# Mutating a minibinder against basic blue protein

The target is basic blue protein from Pentapetalae.

Target sequence: MSSFSAVRPSPSPRAFRTAFLAKMSQGRGSAMAVSLLLCLLVLHSDPAHAATYPVGDARGWSFDSAGWSGGKRFKAGDILVFNYNPTRHNVVAVPKGSYDSCKTPRGAKVYQTGNDKIKLVRGQNYFICNFPGHCESGMKIAITAA

Starting binder sequence: PPPEFEALLRAAESVDNADIAYFLMMMLHEFYQDQFRDGDPDDEYSRRYRYYMRRMFERYRRLLERQGLYDYLQ

Here is the predicted structure of the unmutated complex.
Amino acid sequence: MSSFSAVRPSPSPRAFRTAFLAKMSQGRGSAMAVSLLLCLLVLHSDPAHAATYPVGDARGWSFDSAGWSGGKRFKAGDILVFNYNPTRHNVVAVPKGSYDSCKTPRGAKVYQTGNDKIKLVRGQNYFICNFPGHCESGMKIAITAA
Amino acid sequence: PPPEFEALLRAAESVDNADIAYFLMMMLHEFYQDQFRDGDPDDEYSRRYRYYMRRMFERYRRLLERQGLYDYLQ
């Protein structure tokens, strides 16, 4: 289902590329051909939409979540959903140093609703549980988003 | 590391009660978090802390299981 990309003003790069190639078969390039190439490049990109991932799948946010992200391809804007008992866990978004040390830096964003929806930023995203002993025992994940 | 932190680490190795293990974990956690600004995650102090916290948490879980309280582990 790609309904969002279908209503956007930018055409897909695939259609743009097709139109450009058809025009080139008729002769030499022109300003119109360059404009068609740019439209083809935009039209040819597959529609993108944010994916939503339940961290840990059915088990949710747990001590077994460290390997959960393997084999998945994340993009900026994707949503992670952390499901857990909020009396037993939380979710803290942290930089790499804090992820490695299991320290919560001043001003860290702390989520503790039991059903947190967190949007991934481009690059490195690190999350820990900062309840005593949890991060040290493996309740942390690192996500790279393209 | 501060001498009181070392005393907590030693006490943690002999714990045989889940409530005491939890209390010591809370104390160690607070000490470590207080050292945030001065902590290097790769120094010996930080590595020892994380090692002992992991061991204490595993011990705490086993003590809870022995008491039939392992539902608190999730």
């Amino acid at each position: 289902m790609s309904s969002f990309s279908a209503v956007r003003p930018s055409p897909s790069p695939r259609a743009f590329r097709t139109a450009f190639l058809a025009k080139m078969s008729q002769g030499r390039g022109s300003a119109m051909a360059v404009s068609l190439l740019l439209c083809l490049l935009v039209l040819h990109s597959d529609p993108a939409h944010a994916a939503t991932y339940p961290v840990g799948d059915a088990r949710g946010w747990s001590f077994d979540s460290a390997g959960w992200s393997g084999g998945k391809r994340f993009k900026a804007g994707d949503i992670l959903v952390f499901n857990y008992n909020p009396t037993r866990h939380n979710v803290v978004a942290v930089p790499k140093g804090s992820y490695d040390s299991c320290k919560t830096p001043r001003g860290a964003k702390v989520y503790q609703t039991g059903n947190d929806k967190i949007k991934l930023v481009r690059g490195q995203n690190y999350f820990i549980c900062n309840f005593p002993g949890h991060c040290e025992s493996g309740m942390k994940i690192a996500i790279t988003a393209a | 590391p501060p001498p009181e932190f070392e005393a907590l680490l030693r006490a943690a190795e002999s714990v045989d009660n889940a409530d005491i293990a939890y209390f010591l974990m809370m104390m160690l956690h607070e000490f470590y978090q207080d050292q945030f600004r001065d902590g290097d995650p790769d120094d010996e102090y930080s590595r020892r802390y994380r090692y002992y916290m992991r061991r204490m948490f595993e011990r705490y879980r086993r003590l809870l299981e022995r008491q039939g309280l392992y539902d608190y582990l999730q």

Every structure and every change in binding described here comes from prediction, not measurement.

## Round 1: H29→K and G39→A

With H29→K and G39→A, the binder is predicted to bind far worse. In the starting design, H29 in helix 2 hydrogen-bonds to the backbone of target N130 and rests against target P132, while G39, in a loop, only grazes target K103. The variant has no reliable modelled pose, so its contacts are unknown. Either mutation could be responsible, and the starting design remains the running best.

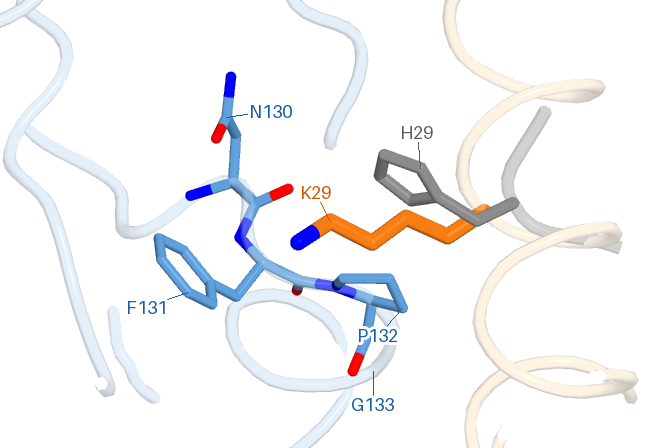
H29→K on the earlier pose, with the old side chain gray, the new one orange and target N130, F131, P132 and G133 blue. Only one of the repeated predictions is pictured each time, with dashes for its possible hydrogen bonds; some don't hold up in repeat predictions, and the text doesn't count them.

## Round 2: M53→R and F57→L

Pairing M53→R with F57→L makes predicted affinity much lower. Both sit in helix 3, where M53 lies against target G133 and E136, and F57 meets target F63, G133, H134 and S137. The variant cannot be placed with confidence. Arginine may be hard to bury, and leucine may cover too little surface, but the round cannot separate these effects.

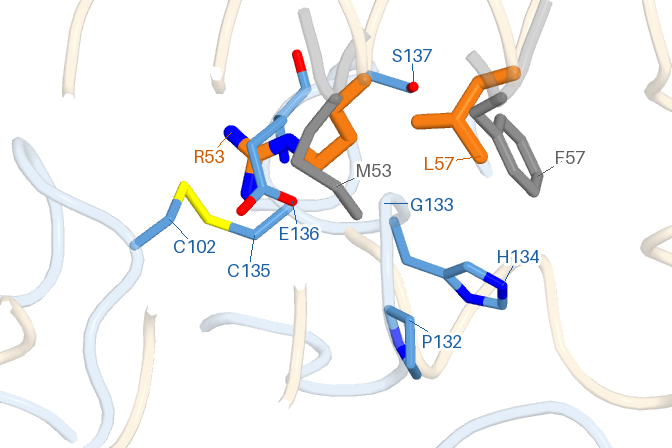
M53→R and F57→L on the earlier pose, near target C102 and the stretch from P132 to S137.

## Round 3: M25→E

M25→E is predicted to destabilize the complex severely. The binder's M25, in helix 2, only brushes target P132, yet with glutamate no dependable pose emerges. A charge beside the nonpolar proline ring may be costly, or methionine may support the binder's own fold.

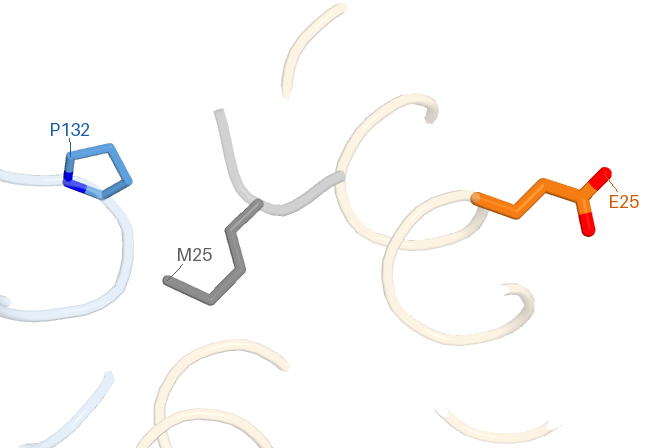
M25→E on the earlier pose, beside target P132.

## Round 4: F36→L

The modelled interface deteriorates sharply with F36→L. Binder loop residue F36 leans on target K103, and the leucine variant has no trustworthy placement. Lysine has a long hydrocarbon stem, which a flat ring may cover better than a smaller, branched side chain can.

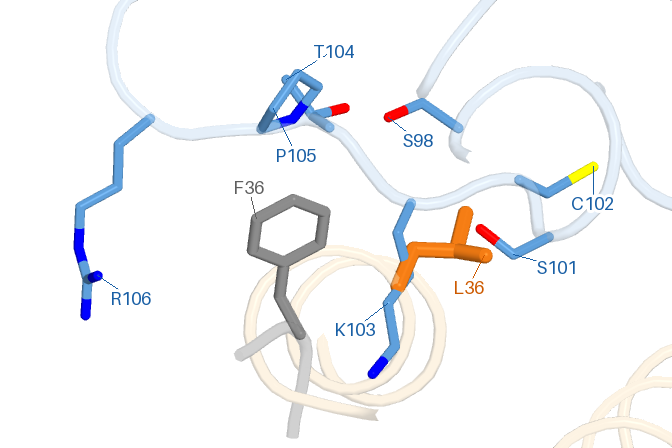
F36→L on the earlier pose, with target S98 and S101 through R106.

## Round 5: F36→Y

F36→Y leaves predicted affinity about the same. Packing against target K103 gives way to a backbone hydrogen bond with it, and the backbones of binder R37 and G39 also bond to that lysine. Meanwhile, binder Y32 loses its bond to target S101, binder P41 its contact with target D100, and binder Y49 its packing against target E136. Gains and losses appear to cancel, and the starting design stays.

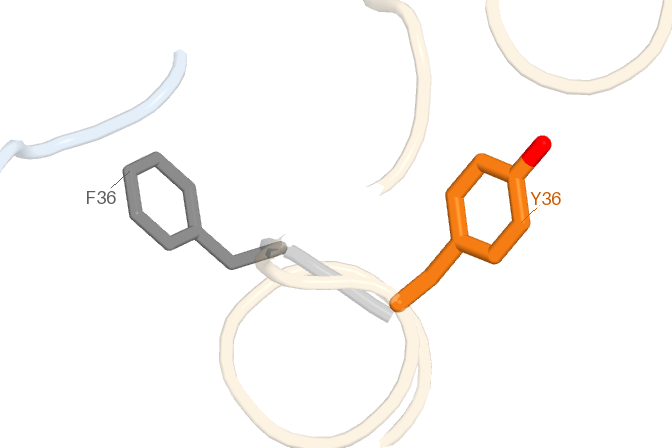
F36→Y, with the old binder laid onto the new pose.

## Round 6: P2→A and M26→R

The binder carrying P2→A and M26→R is predicted to bind better. Position 2, in a loop, makes no lasting target contact before or after. In helix 2, M26 rests against target P132, whereas R26 only skims it and binder Y22 now packs there. Tyrosine rings often stack well on proline, so this exchange may help, although neither mutation is tested alone. Both enter the running best.

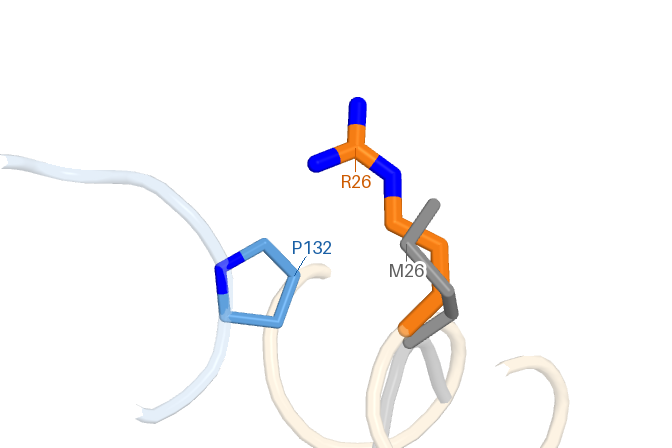
M26→R beside target P132.

## Round 7: P41→A

Predicted affinity is far lower after P41→A. The binder's P41 sits against target D100 and S101, and the alanine variant finds no convincing pose. Proline both restricts the backbone and offers a small nonpolar surface, so it may hold this loop in a shape that fits the target.

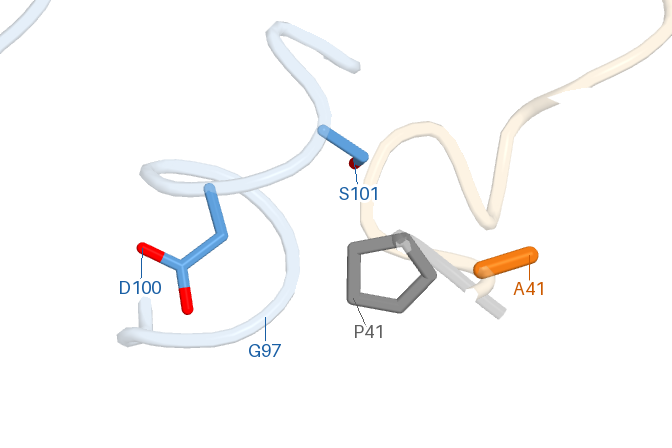
P41→A on the earlier pose, with target G97, D100 and S101.

## Round 8: S46→N and Y72→E

Together, S46→N and Y72→E are predicted to destabilize the complex greatly. S46, in helix 3, lightly touches target S101, and Y72, in helix 4, lies along target R88. Glutamate might seem a natural partner for arginine, but it gives up the ring's broad surface. The variant's placement is too uncertain to show new contacts, and either mutation could cause the loss.

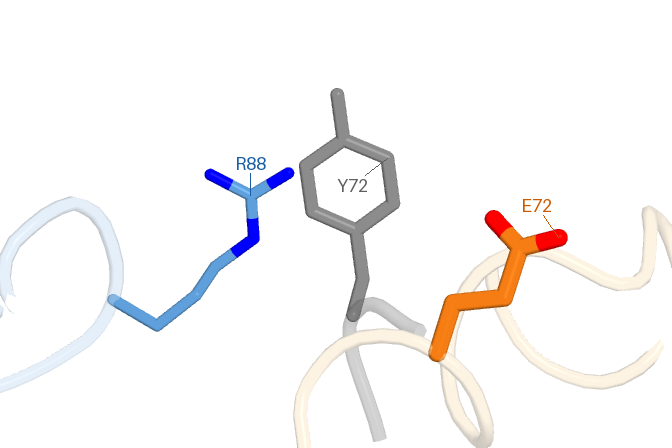
Y72→E on the earlier pose, next to target R88.

## Round 9: H29→K

With H29→K alone, the design is predicted to bind far worse. The histidine bonds to the backbone of target N130 and contacts target P132, while lysine yields no reliable pose. This mutation therefore does harm without G39→A. A flexible, charged chain probably cannot reproduce the fit of a compact ring.

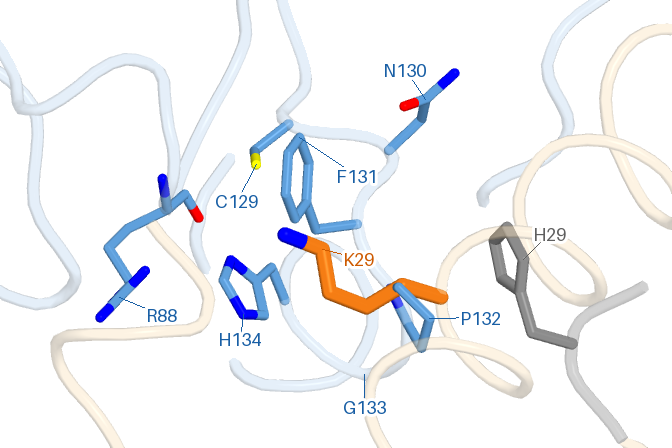
H29→K on the earlier pose, with target R88 and C129 through H134.

## Round 10: M27→I

M27→I is predicted to stabilize the complex. Neither side chain at this helix 2 position keeps steady contact with the target, and binder R54 loses its packing against target S137, so the contacts do not explain the gain. Isoleucine may alter how the binder's helices sit together. It joins A2 and R26 in the running best.

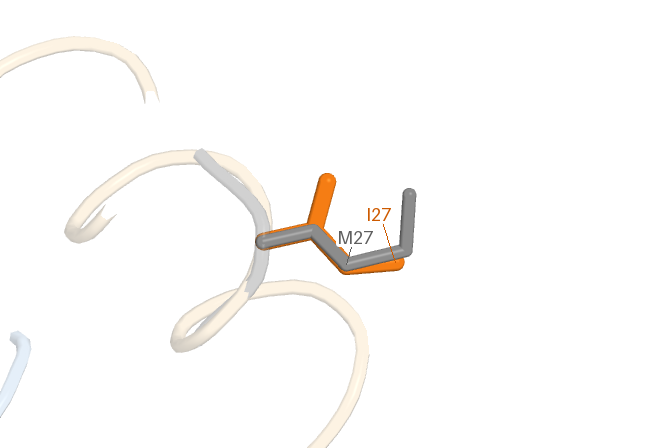
M27→I, with no target residue near enough to draw.

## Round 11: H29→K

On the new running best, H29→K makes the modelled interface deteriorate badly. Here H29 still rests on target P132, though without the bond to target N130, and the lysine variant again cannot be confidently placed. This suggests that the histidine's value goes beyond that hydrogen bond.

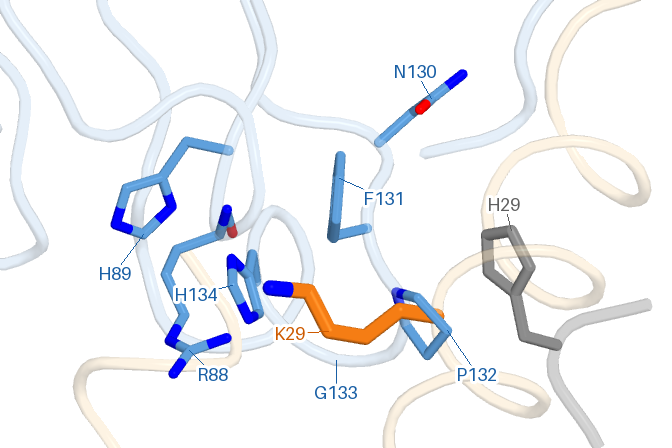
H29→K on the earlier pose, with target R88, H89 and N130 through H134.

## Round 12: S46→N

By itself, S46→N gives much lower predicted affinity. The serine's faint contact with target S101 disappears, and asparagine forms no steady replacement. So small a contact hardly explains the drop, though the larger side chain may disturb the nearby binder loop. Since S46→N could account for round 8, the effect of Y72→E remains unknown.

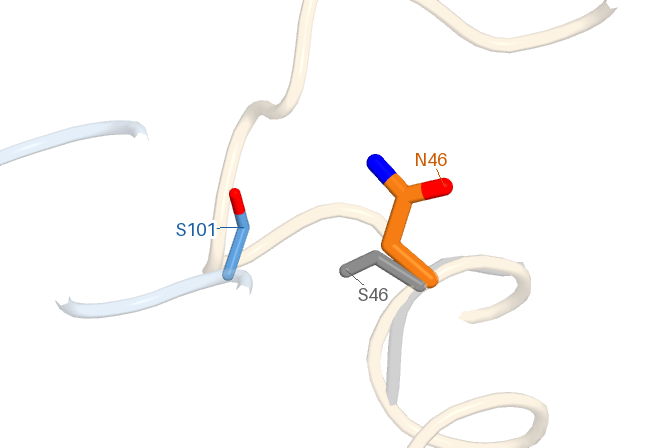
S46→N beside target S101.

## Round 13: P41→A

When P41→A is made on the running best, now carrying I27, the binder is predicted to bind worse. Proline's packing against target D100 and S101 shrinks to a glancing contact with S101. Binder R50 gains a hydrogen bond to the backbone of target D100 and packing against target C102, apparently too little to compensate. The penalty is milder than in round 7, but proline stays.

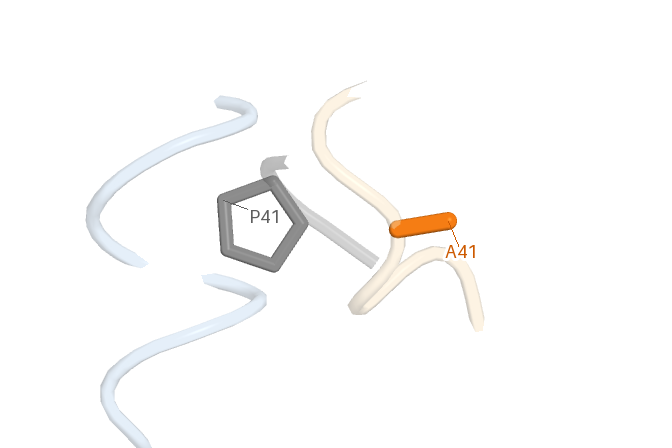
P41→A, with the old binder superimposed on the new pose.

## Round 14: H29→K and R59→I

Combining H29→K with R59→I is predicted to destabilize the complex strongly. H29 lies against target P132, whereas R59, in helix 3, has no regular target partner. No credible pose results. The lysine is the likely cause, given its effect alone, and I59 does not rescue it.

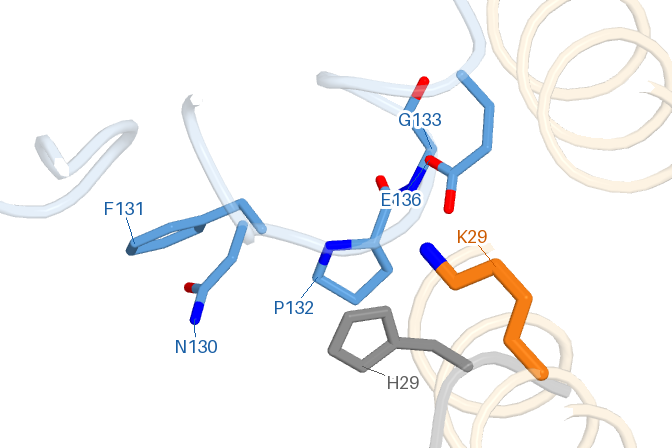
H29→K on the earlier pose, with target N130 through G133 and E136.

## Round 15: H29→K and E58→R

Predicted affinity is far lower with H29→K and E58→R. The charge reversal in helix 3 falls at a position with no steady target contact, while the ring facing target P132 is again removed. The pose is once more uncertain, as expected if the lysine dominates.

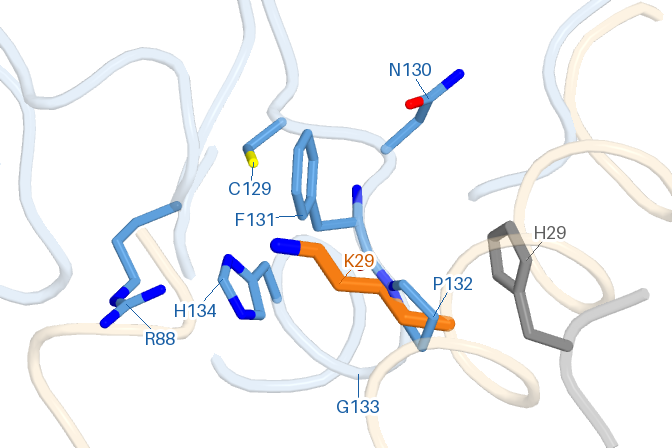
H29→K on the earlier pose, near target R88 and C129 through H134.

## Round 16: M25→K and P41→S

M25→K with P41→S causes the modelled interface to deteriorate severely. In the running best, M25 now packs against target P132, and P41 against target D100 and S101. The variant has no dependable pose. Both mutations replace nonpolar surface with polar groups at positions already sensitive to change, so either or both may be responsible.

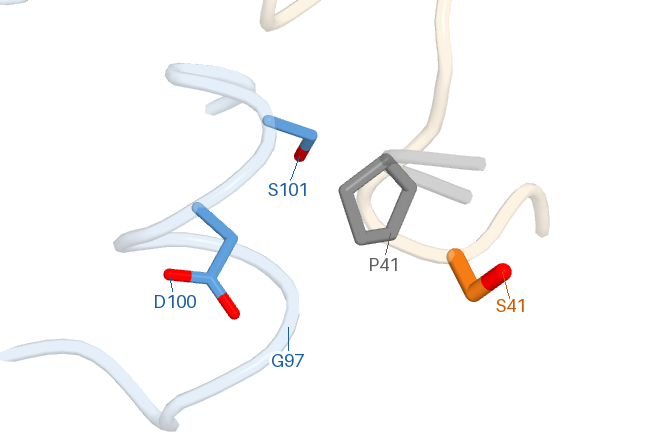
P41→S on the earlier pose, with target G97, D100 and S101.

## The final design

The overall best is the round 10 design, carrying P2→A, M26→R and M27→I. It is predicted to bind far better than the start, and its interface is modelled with confidence.

Final binder sequence: PAPEFEALLRAAESVDNADIAYFLMRILHEFYQDQFRDGDPDDEYSRRYRYYMRRMFERYRRLLERQGLYDYLQ

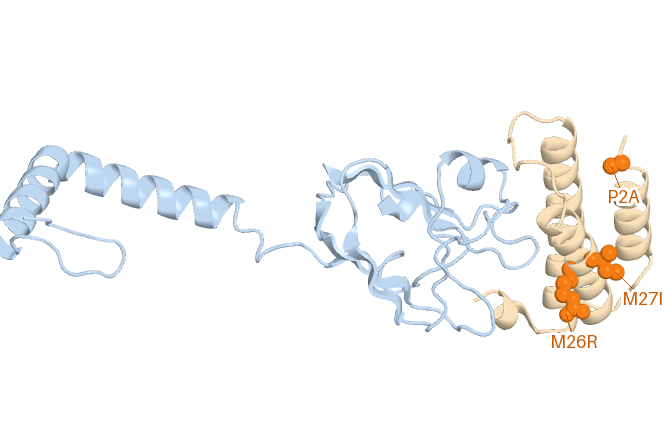
The final complex, with the target pale blue, the binder pale orange and the side chains changed by P2→A, M26→R and M27→I as orange spheres.

## What this target wants from a binder

Around target P132, the predictions favor rings and nonpolar surface, supplied by binder Y22, M25 and H29. Along target D100 to T104, they favor a rigid proline at binder position 41 and a small serine at 46. At 36, either aromatic ring appears acceptable, though F36 is not among the final design's main contacts. Binder Y32 and Q33 offer polar side chains to the target backbone here, and the backbones of binder Q35, R37 and G39 add hydrogen bonds.

In helix 3, Y49, R50, M53 and R54 surround target E136, with the tyrosine hydrogen-bonding to it, while the binder's broad F57 ring covers the patch by target F63 and H134. Binder Y72 and Q74 reach target R88 and H89, respectively. None of these binder residues is mutated alone, so their individual requirements are less certain.

The predictions argue against H29→K most consistently, and also against M25→E, F36→L, P41→A, S46→N and the M53→R and F57→L pair. They favor preserving the central contacts and seeking gains at the edge of the interface or behind it.